# Nanobody substitutions at the surface of a DUF6471 domain

The nanobody covers a patch formed by two helical stretches, and the loop after each, on a DUF6471 domain-containing protein from Alphaproteobacteria. All structures and binding changes described here are computational predictions, not observations.

Target sequence: MQYVDVSHTRAYVSKSLHFHARAIRMAEKTDYEALAANLLKAELKRKGVTYAQLVERLNAIGVDEKEVNVRNKLSRGKFTAAFLLQCLSAIGSQTLHLG

Starting nanobody: EVQLVESGGGLVQPGGSLRLSCAASGSISNVQAEAWYRQAPGKGRELVAGILRFGTTFYADSVKGRFTISRDNAKNTLYLQMNSLRPEDTAVYYCAFLGLDTSTDRFGLYWGQGTLVTVSS

Computed backbone of the complex, before any changes:
Amino acid sequence: MQYVDVSHTRAYVSKSLHFHARAIRMAEKTDYEALAANLLKAELKRKGVTYAQLVERLNAIGVDEKEVNVRNKLSRGKFTAAFLLQCLSAIGSQTLHLG
Amino acid sequence: EVQLVESGGGLVQPGGSLRLSCAASGSISNVQAEAWYRQAPGKGRELVAGILRFGTTFYADSVKGRFTISRDNAKNTLYLQMNSLRPEDTAVYYCAFLGLDTSTDRFGLYWGQGTLVTVSS
Repeated sequence: MQYVDVSHTRAYVSKSLHFHARAIRMAEKTDYEALAANLLKAELKRKGVTYAQLVERLNAIGVDEKEVNVRNKLSRGKFTAAFLLQCLSAIGSQTLHLG
Repeated sequence: EVQLVESGGGLVQPGGSLRLSCAASGSISNVQAEAWYRQAPGKGRELVAGILRFGTTFYADSVKGRFTISRDNAKNTLYLQMNSLRPEDTAVYYCAFLGLDTSTDRFGLYWGQGTLVTVSS
């Protein structure tokens, strides 16, 4: 990664390439995190399970979660595979369709 | 339709023991968890103990070492053995099943009506 003075034309081009490379990494991370979140949200919607009901059912399987944390995880798509499986168990889903 | 009936509640002195039972009737399948909850006057309902479909048990910190959850599959009955009871254990105790009611084809968390446990001198 090349760092240059922003007051020159070469600096502007190099700074543009730096932003582009960072955007590519963020887009790739966002795509799979968004997919994970969207798949779980879609399954919750298909089963008619609210976040409050999900939290209650997670509690019944020994998972200590709060609604705000579930909301954050589903907003960001940053949850473990174990959490996904716990959620699917809690809503009675045996399959997940990737599309 | 799944129905859950708790029994075994009553009045007991501090340090005493009680055994709660929860008999399930009707057709239930795909059971993911079975649990005991309690609700003290003026408080929300809280998890006490649970048992997962493969036998793993878990407990609220407040009851660890004093309470034991178990299941008799032949009788379709869930138990809670409560030892060394304290006044703060006074509550209505509810059993719950997370599973499928095959008569309605609805998956969900099913509750009993509750049994009162009073721990008092």

Numbering runs sequentially along each chain, without an antibody scheme. In the starting model, binder A33 (CDR1), L52 and F58 (both CDR2) gather around target I61. From CDR3, L98 lies against target R57 and A90, F107 against I91 and G92, and L109 against E56 and A60. Binder Q32 (CDR1) hydrogen-bonds to target S89, and framework Y37 to target N59 and the A60 backbone.

All substitutions are in the binder. Each candidate is compared with its parent, the best design up to that point.

## N30S, L98F and L109G

Where N30S, L98F and L109G are made, predicted affinity falls steeply. In the parent, CDR1 residue N30 only grazes target G92 and Q94, while both leucines pack against the helices. The candidate has no reliable pose, so its contacts are unknown. A ring may crowd target R57 and A90, and glycine removes the side chain covering E56 and A60.

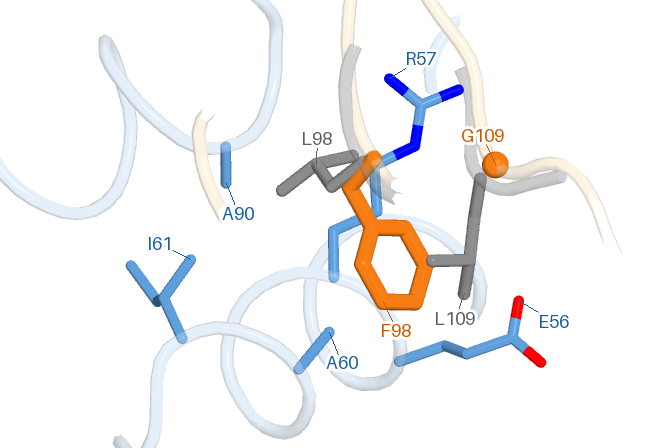
L98F and L109G overlaid on the parent's pose near target E56, R57, A60 and A90, with old side chains gray, new ones orange and target residues blue. In every panel, a dashed line is a polar contact in that particular model; only those that persist from model to model count as bonds in the text.

## A33V and L98V

For A33V with L98V, the computed verdict is a large loss. No dependable complex emerges. Valine adds bulk where binder A33 meets target I61, yet shortens the reach of position 98 toward target R57 and A90. Either change could spoil the fit despite staying nonpolar.

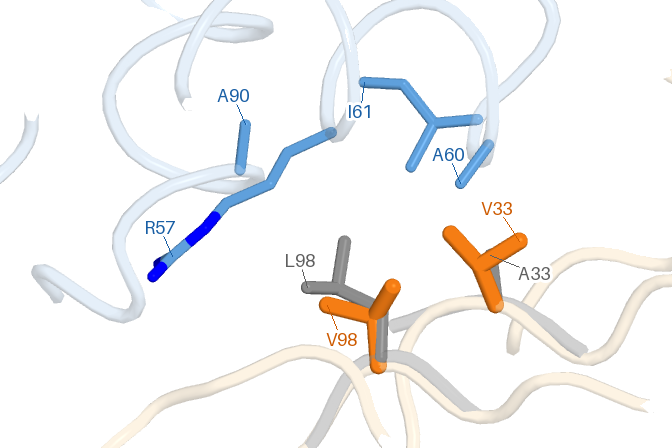
A33V and L98V on the parent's pose, beside target R57, I61 and A90.

## F58R, L98M and G108L

As long as F58R, L98M and G108L are included, the binder is expected to fall far short of the parent. Its placement becomes uncertain. Arginine puts a charge where a ring covered target I61 and G62, and methionine makes position 98 more flexible. Leucine adds bulk at G108, a CDR3 residue that lightly touches target R57.

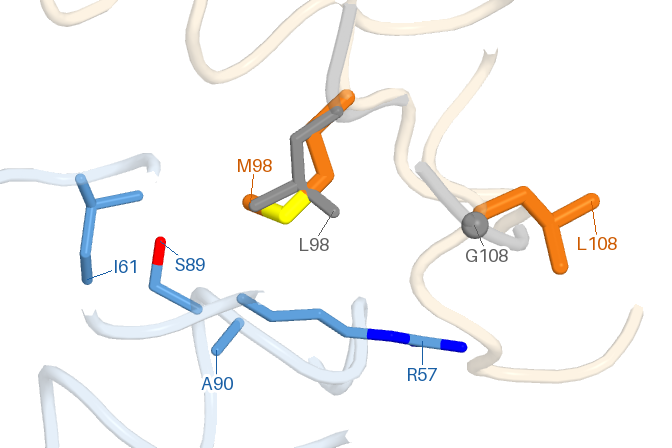
L98M and G108L on the parent's pose, near target R57, I61 and A90.

## L98F and G108A

Against the parent, L98F with G108A is predicted to lose heavily on binding. Again the pose is unresolved. Both substitutions enlarge residues next to target R57, suggesting limited room, although alanine could also restrict a backbone turn that glycine allows.

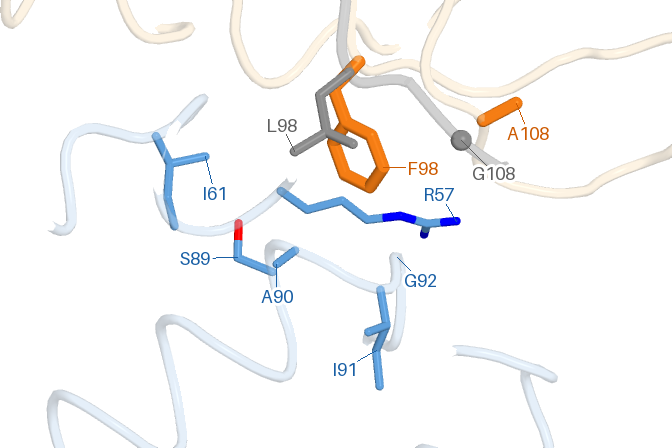
L98F and G108A on the parent's pose, with target R57, S89 and A90.

## L52Y, F58V and G108N

With L52Y, F58V and G108N, the modelled binder holds the target far more loosely. No trustworthy arrangement is found. The CDR2 substitutions redistribute bulk around target I61, enlarging one side chain and shrinking the one that also covers G62. Asparagine introduces a polar group near target R57, and the three effects cannot be separated.

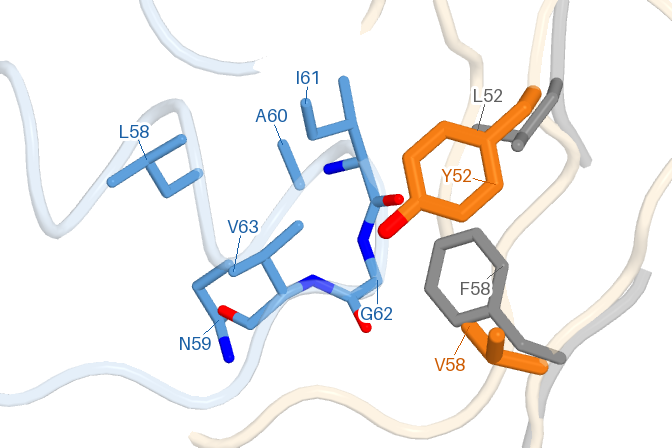
L52Y and F58V on the parent's pose, around target A60, I61 and G62.

## A33Y and L52I

Where A33Y and L52I are introduced, computed affinity drops sharply. Both original residues pack against target I61, and the candidate cannot be placed with confidence. Tyrosine may be too large for the space alanine occupies, while isoleucine preserves leucine's size but moves its branch toward the backbone.

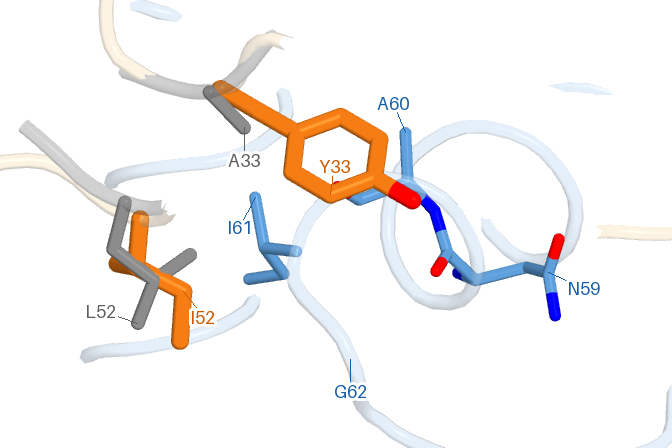
A33Y and L52I on the parent's pose, near target A60 and I61.

## L98I, F107Y and L109V

The predicted verdict on L98I, F107Y and L109V is a severe loss. These conservative substitutions leave no convincing pose. Two reshape the leucines lying on the target helices, and the third adds a hydroxyl to the ring against target I91 and G92. Together they suggest that CDR3 packing depends on shape as well as hydrophobicity.

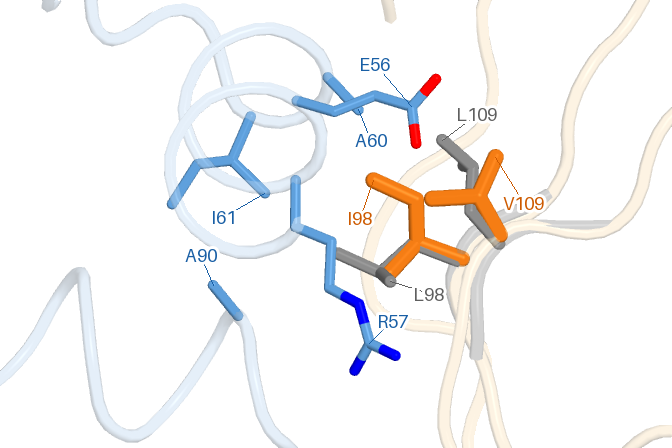
L98I and L109V on the parent's pose, facing target E56, R57, A60 and A90.

## L52H and L98R

Carrying L52H and L98R, the binder is expected to underperform the parent by a wide margin. Its position on the target is undetermined. Histidine replaces an aliphatic contact with target I61. Arginine would bring a positive charge beside target R57, where leucine can lie along the nonpolar stem without repulsion. The starting design remains the parent.

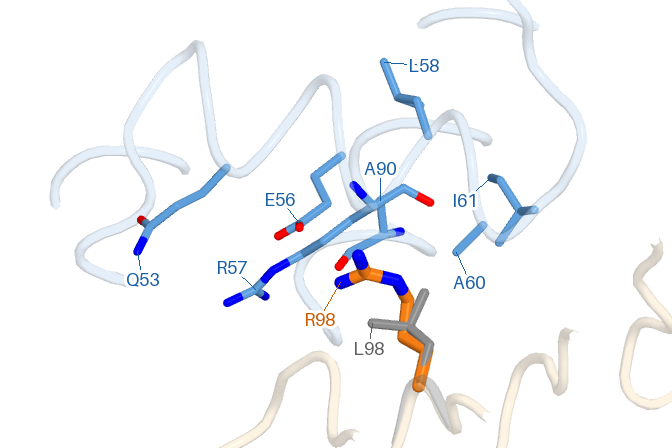
L98R on the parent's pose, among target E56, R57 and A90.

## V31I, L52N and L100G

Against the parent, V31I, L52N and L100G together win on predicted binding. Positions 31 (CDR1) and 100 (CDR3) make no persistent target contact before or after, and N52 only brushes target I61, where leucine packed. Elsewhere, binder F58 gains packing on target A60 and F107 on target A90, while Y37 loses its hydrogen bonds to target N59 and A60.

The binder may settle differently, trading polar contacts for broader aromatic packing, but no single substitution can be credited. All three are carried into the new parent.

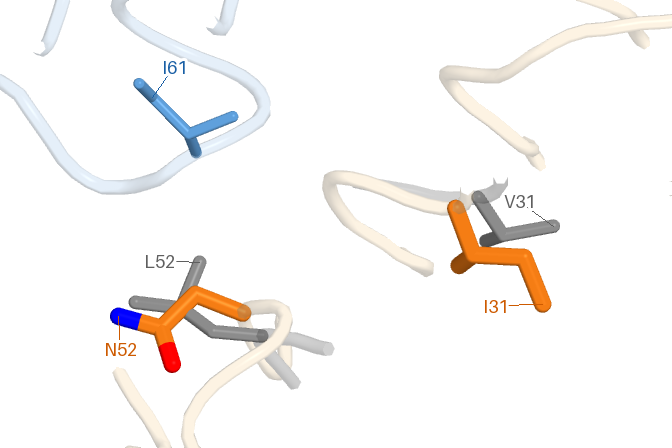
L52N and V31I, shown with target I61.

## G108F and L109I

With G108F and L109I, the model has the binder gripping far more weakly. No credible pose remains. In this parent, G108 skims target R57 and L109 packs on target E56. A phenyl ring may not fit in place of glycine, and isoleucine could disturb the neighboring contact.

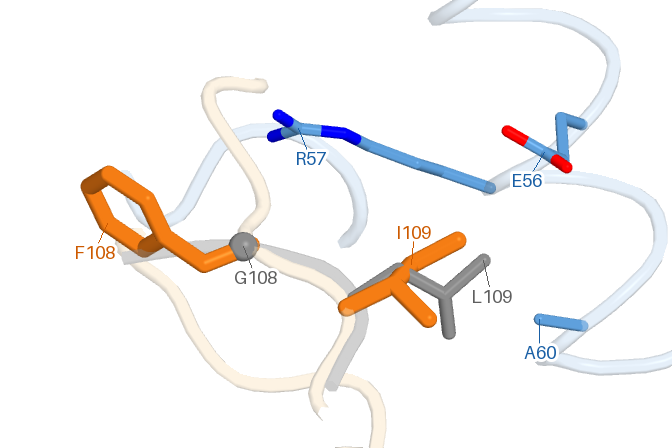
G108F and L109I on the parent's pose, beside target E56, R57 and A60.

## A33G and G100L

Where A33G and G100L are made, predicted affinity climbs. Binder A33 packed on target I61, whereas G33 only lightly meets A60 and I61. Position 100 returns to its original leucine, still without a lasting target contact, and binder L98 picks up packing on target A90.

Removing the methyl group may let the surfaces nest better, consistent with the poor results for candidates carrying valine or tyrosine at 33. An indirect contribution from L100 is also possible. This candidate becomes the parent, retaining I31 and N52.

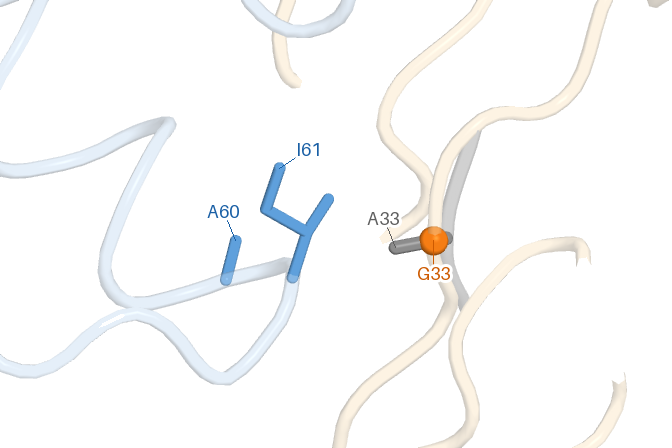
A33G next to target A60 and I61.

## Q32I and F58S

For Q32I with F58S, the modelled verdict is a major loss. The complex is no longer well defined. Binder Q32 both packs on and hydrogen-bonds to target S89, a bond that an isoleucine side chain cannot make. Serine, in turn, is too small to replace the F58 ring across target A60, I61 and G62.

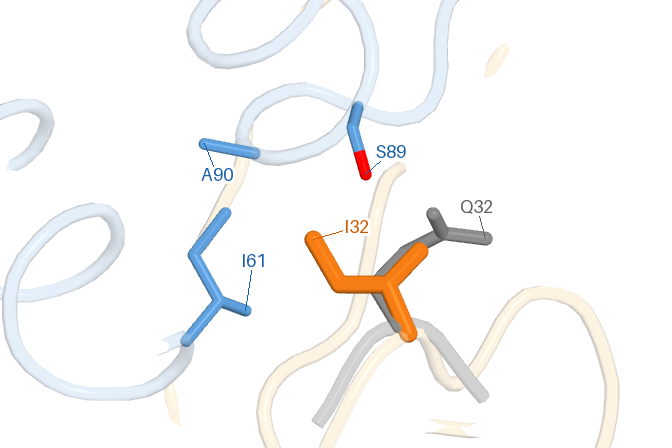
Q32I on the parent's pose, near target S89 and A90.

## F107I and L109Q

As long as F107I and L109Q are present, predicted binding trails the parent's badly. Here the new contacts can be read. Binder I107 still packs on target I91 and G92 but loses the contact phenylalanine made with A90. Q109 gives up leucine's packing on target E56 and merely grazes A60. Reduced coverage of both helices plausibly explains the decline.

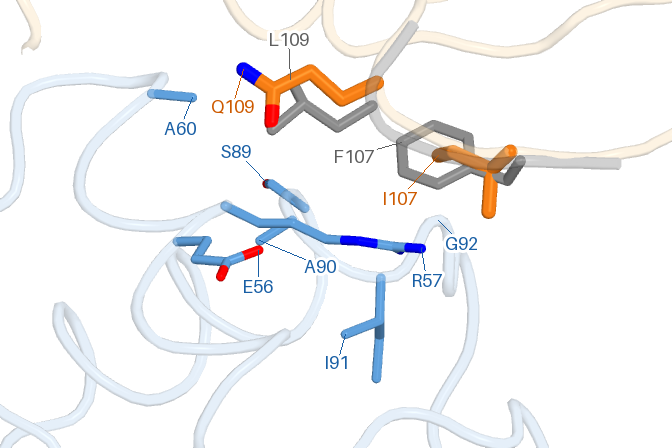
F107I and L109Q, with target E56, A60, A90, I91 and G92.

## G33S and L98R

Relative to the parent, G33S with L98R likely loses a great deal of affinity. The prediction settles on no clear pose. Serine restores a side chain beside target A60 and I61, and arginine again places like charges together at target R57. Crowding, repulsion or both could be responsible.

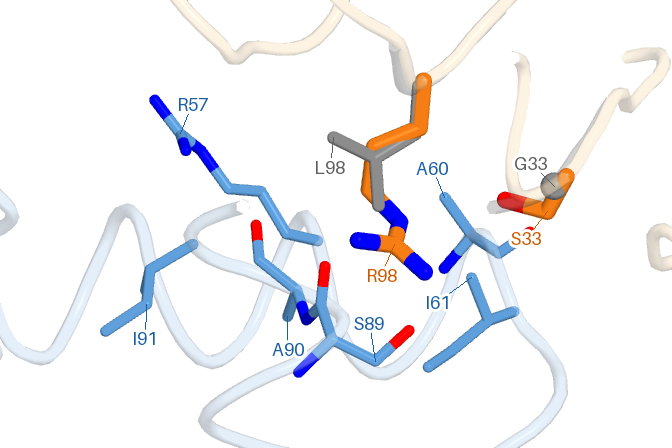
G33S and L98R on the parent's pose, near target R57, A60, I61 and A90.

## L98D and G108M

With L98D and G108M, computed binding is much looser. The docking geometry is uncertain. Aspartate might in principle pair with target R57, but it sacrifices leucine's nonpolar contact with that residue and A90. Methionine adds a long side chain nearby, so the charge change is not tested alone.

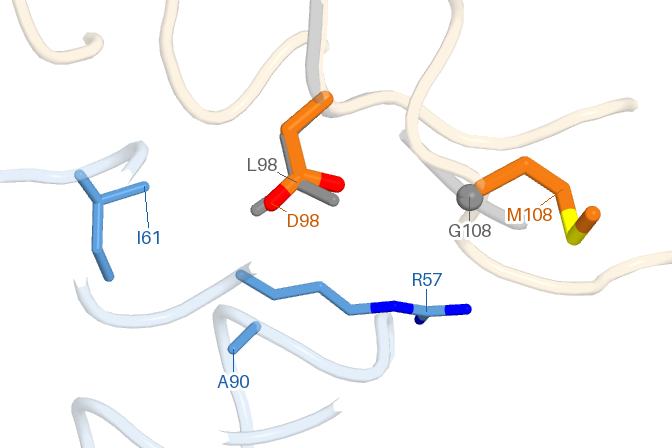
L98D and G108M on the parent's pose, with target R57, I61 and A90.

## L98Q and G108W

Where L98Q and G108W are combined, expected affinity plunges. No firm pose is obtained. Glutamine approximates leucine's size but presents a polar amide to target R57 and A90, while tryptophan demands far more space near R57 than glycine. The parent is kept.

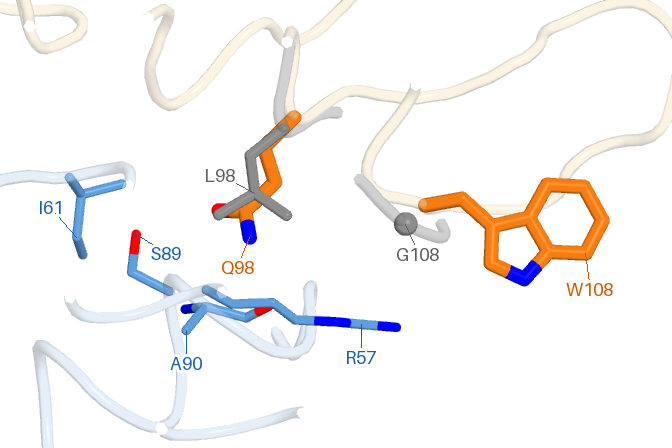
L98Q and G108W on the parent's pose, beside target R57, S89 and A90.

## The resulting design

The best design comes from the A33G and G100L candidate and differs from the start by V31I, A33G and L52N. It is predicted to bind far better than the starting nanobody, with a confidently modelled interface.

Final nanobody: EVQLVESGGGLVQPGGSLRLSCAASGSISNIQGEAWYRQAPGKGRELVAGINRFGTTFYADSVKGRFTISRDNAKNTLYLQMNSLRPEDTAVYYCAFLGLDTSTDRFGLYWGQGTLVTVSS

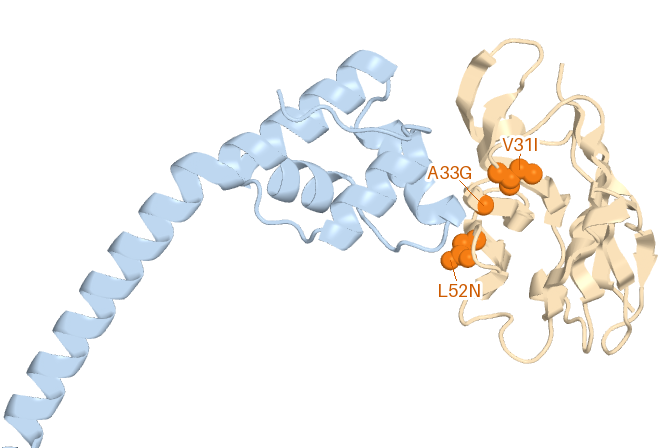
The whole final complex, with the target pale blue, the binder pale orange and side chains that differ from the start as orange spheres.

## What the target wants from a binder

The predictions favor nonpolar coverage of both helices and their adjoining loops, supported by a polar contact. That means phenylalanine at binder 58 over target A60, I61 and G62, and at binder 107 over target A90, I91 and G92. Leucine suits binder 98, against target R57 and A90, and binder 109, against target E56. Glutamine at binder 32 supplies the hydrogen bond to target S89. Near target I61, the best design has glycine at binder 33 and asparagine at 52, and it does without the starting Y37 hydrogen bonds.

The predictions disfavor side chains at binder 108, added bulk at 33, loss of either phenylalanine, and replacement of L98 or L109, even by similar residues. Every candidate altered several positions, so these preferences are inferred from combinations and are best supported at 98 and 108, where many different replacements accompany large predicted losses.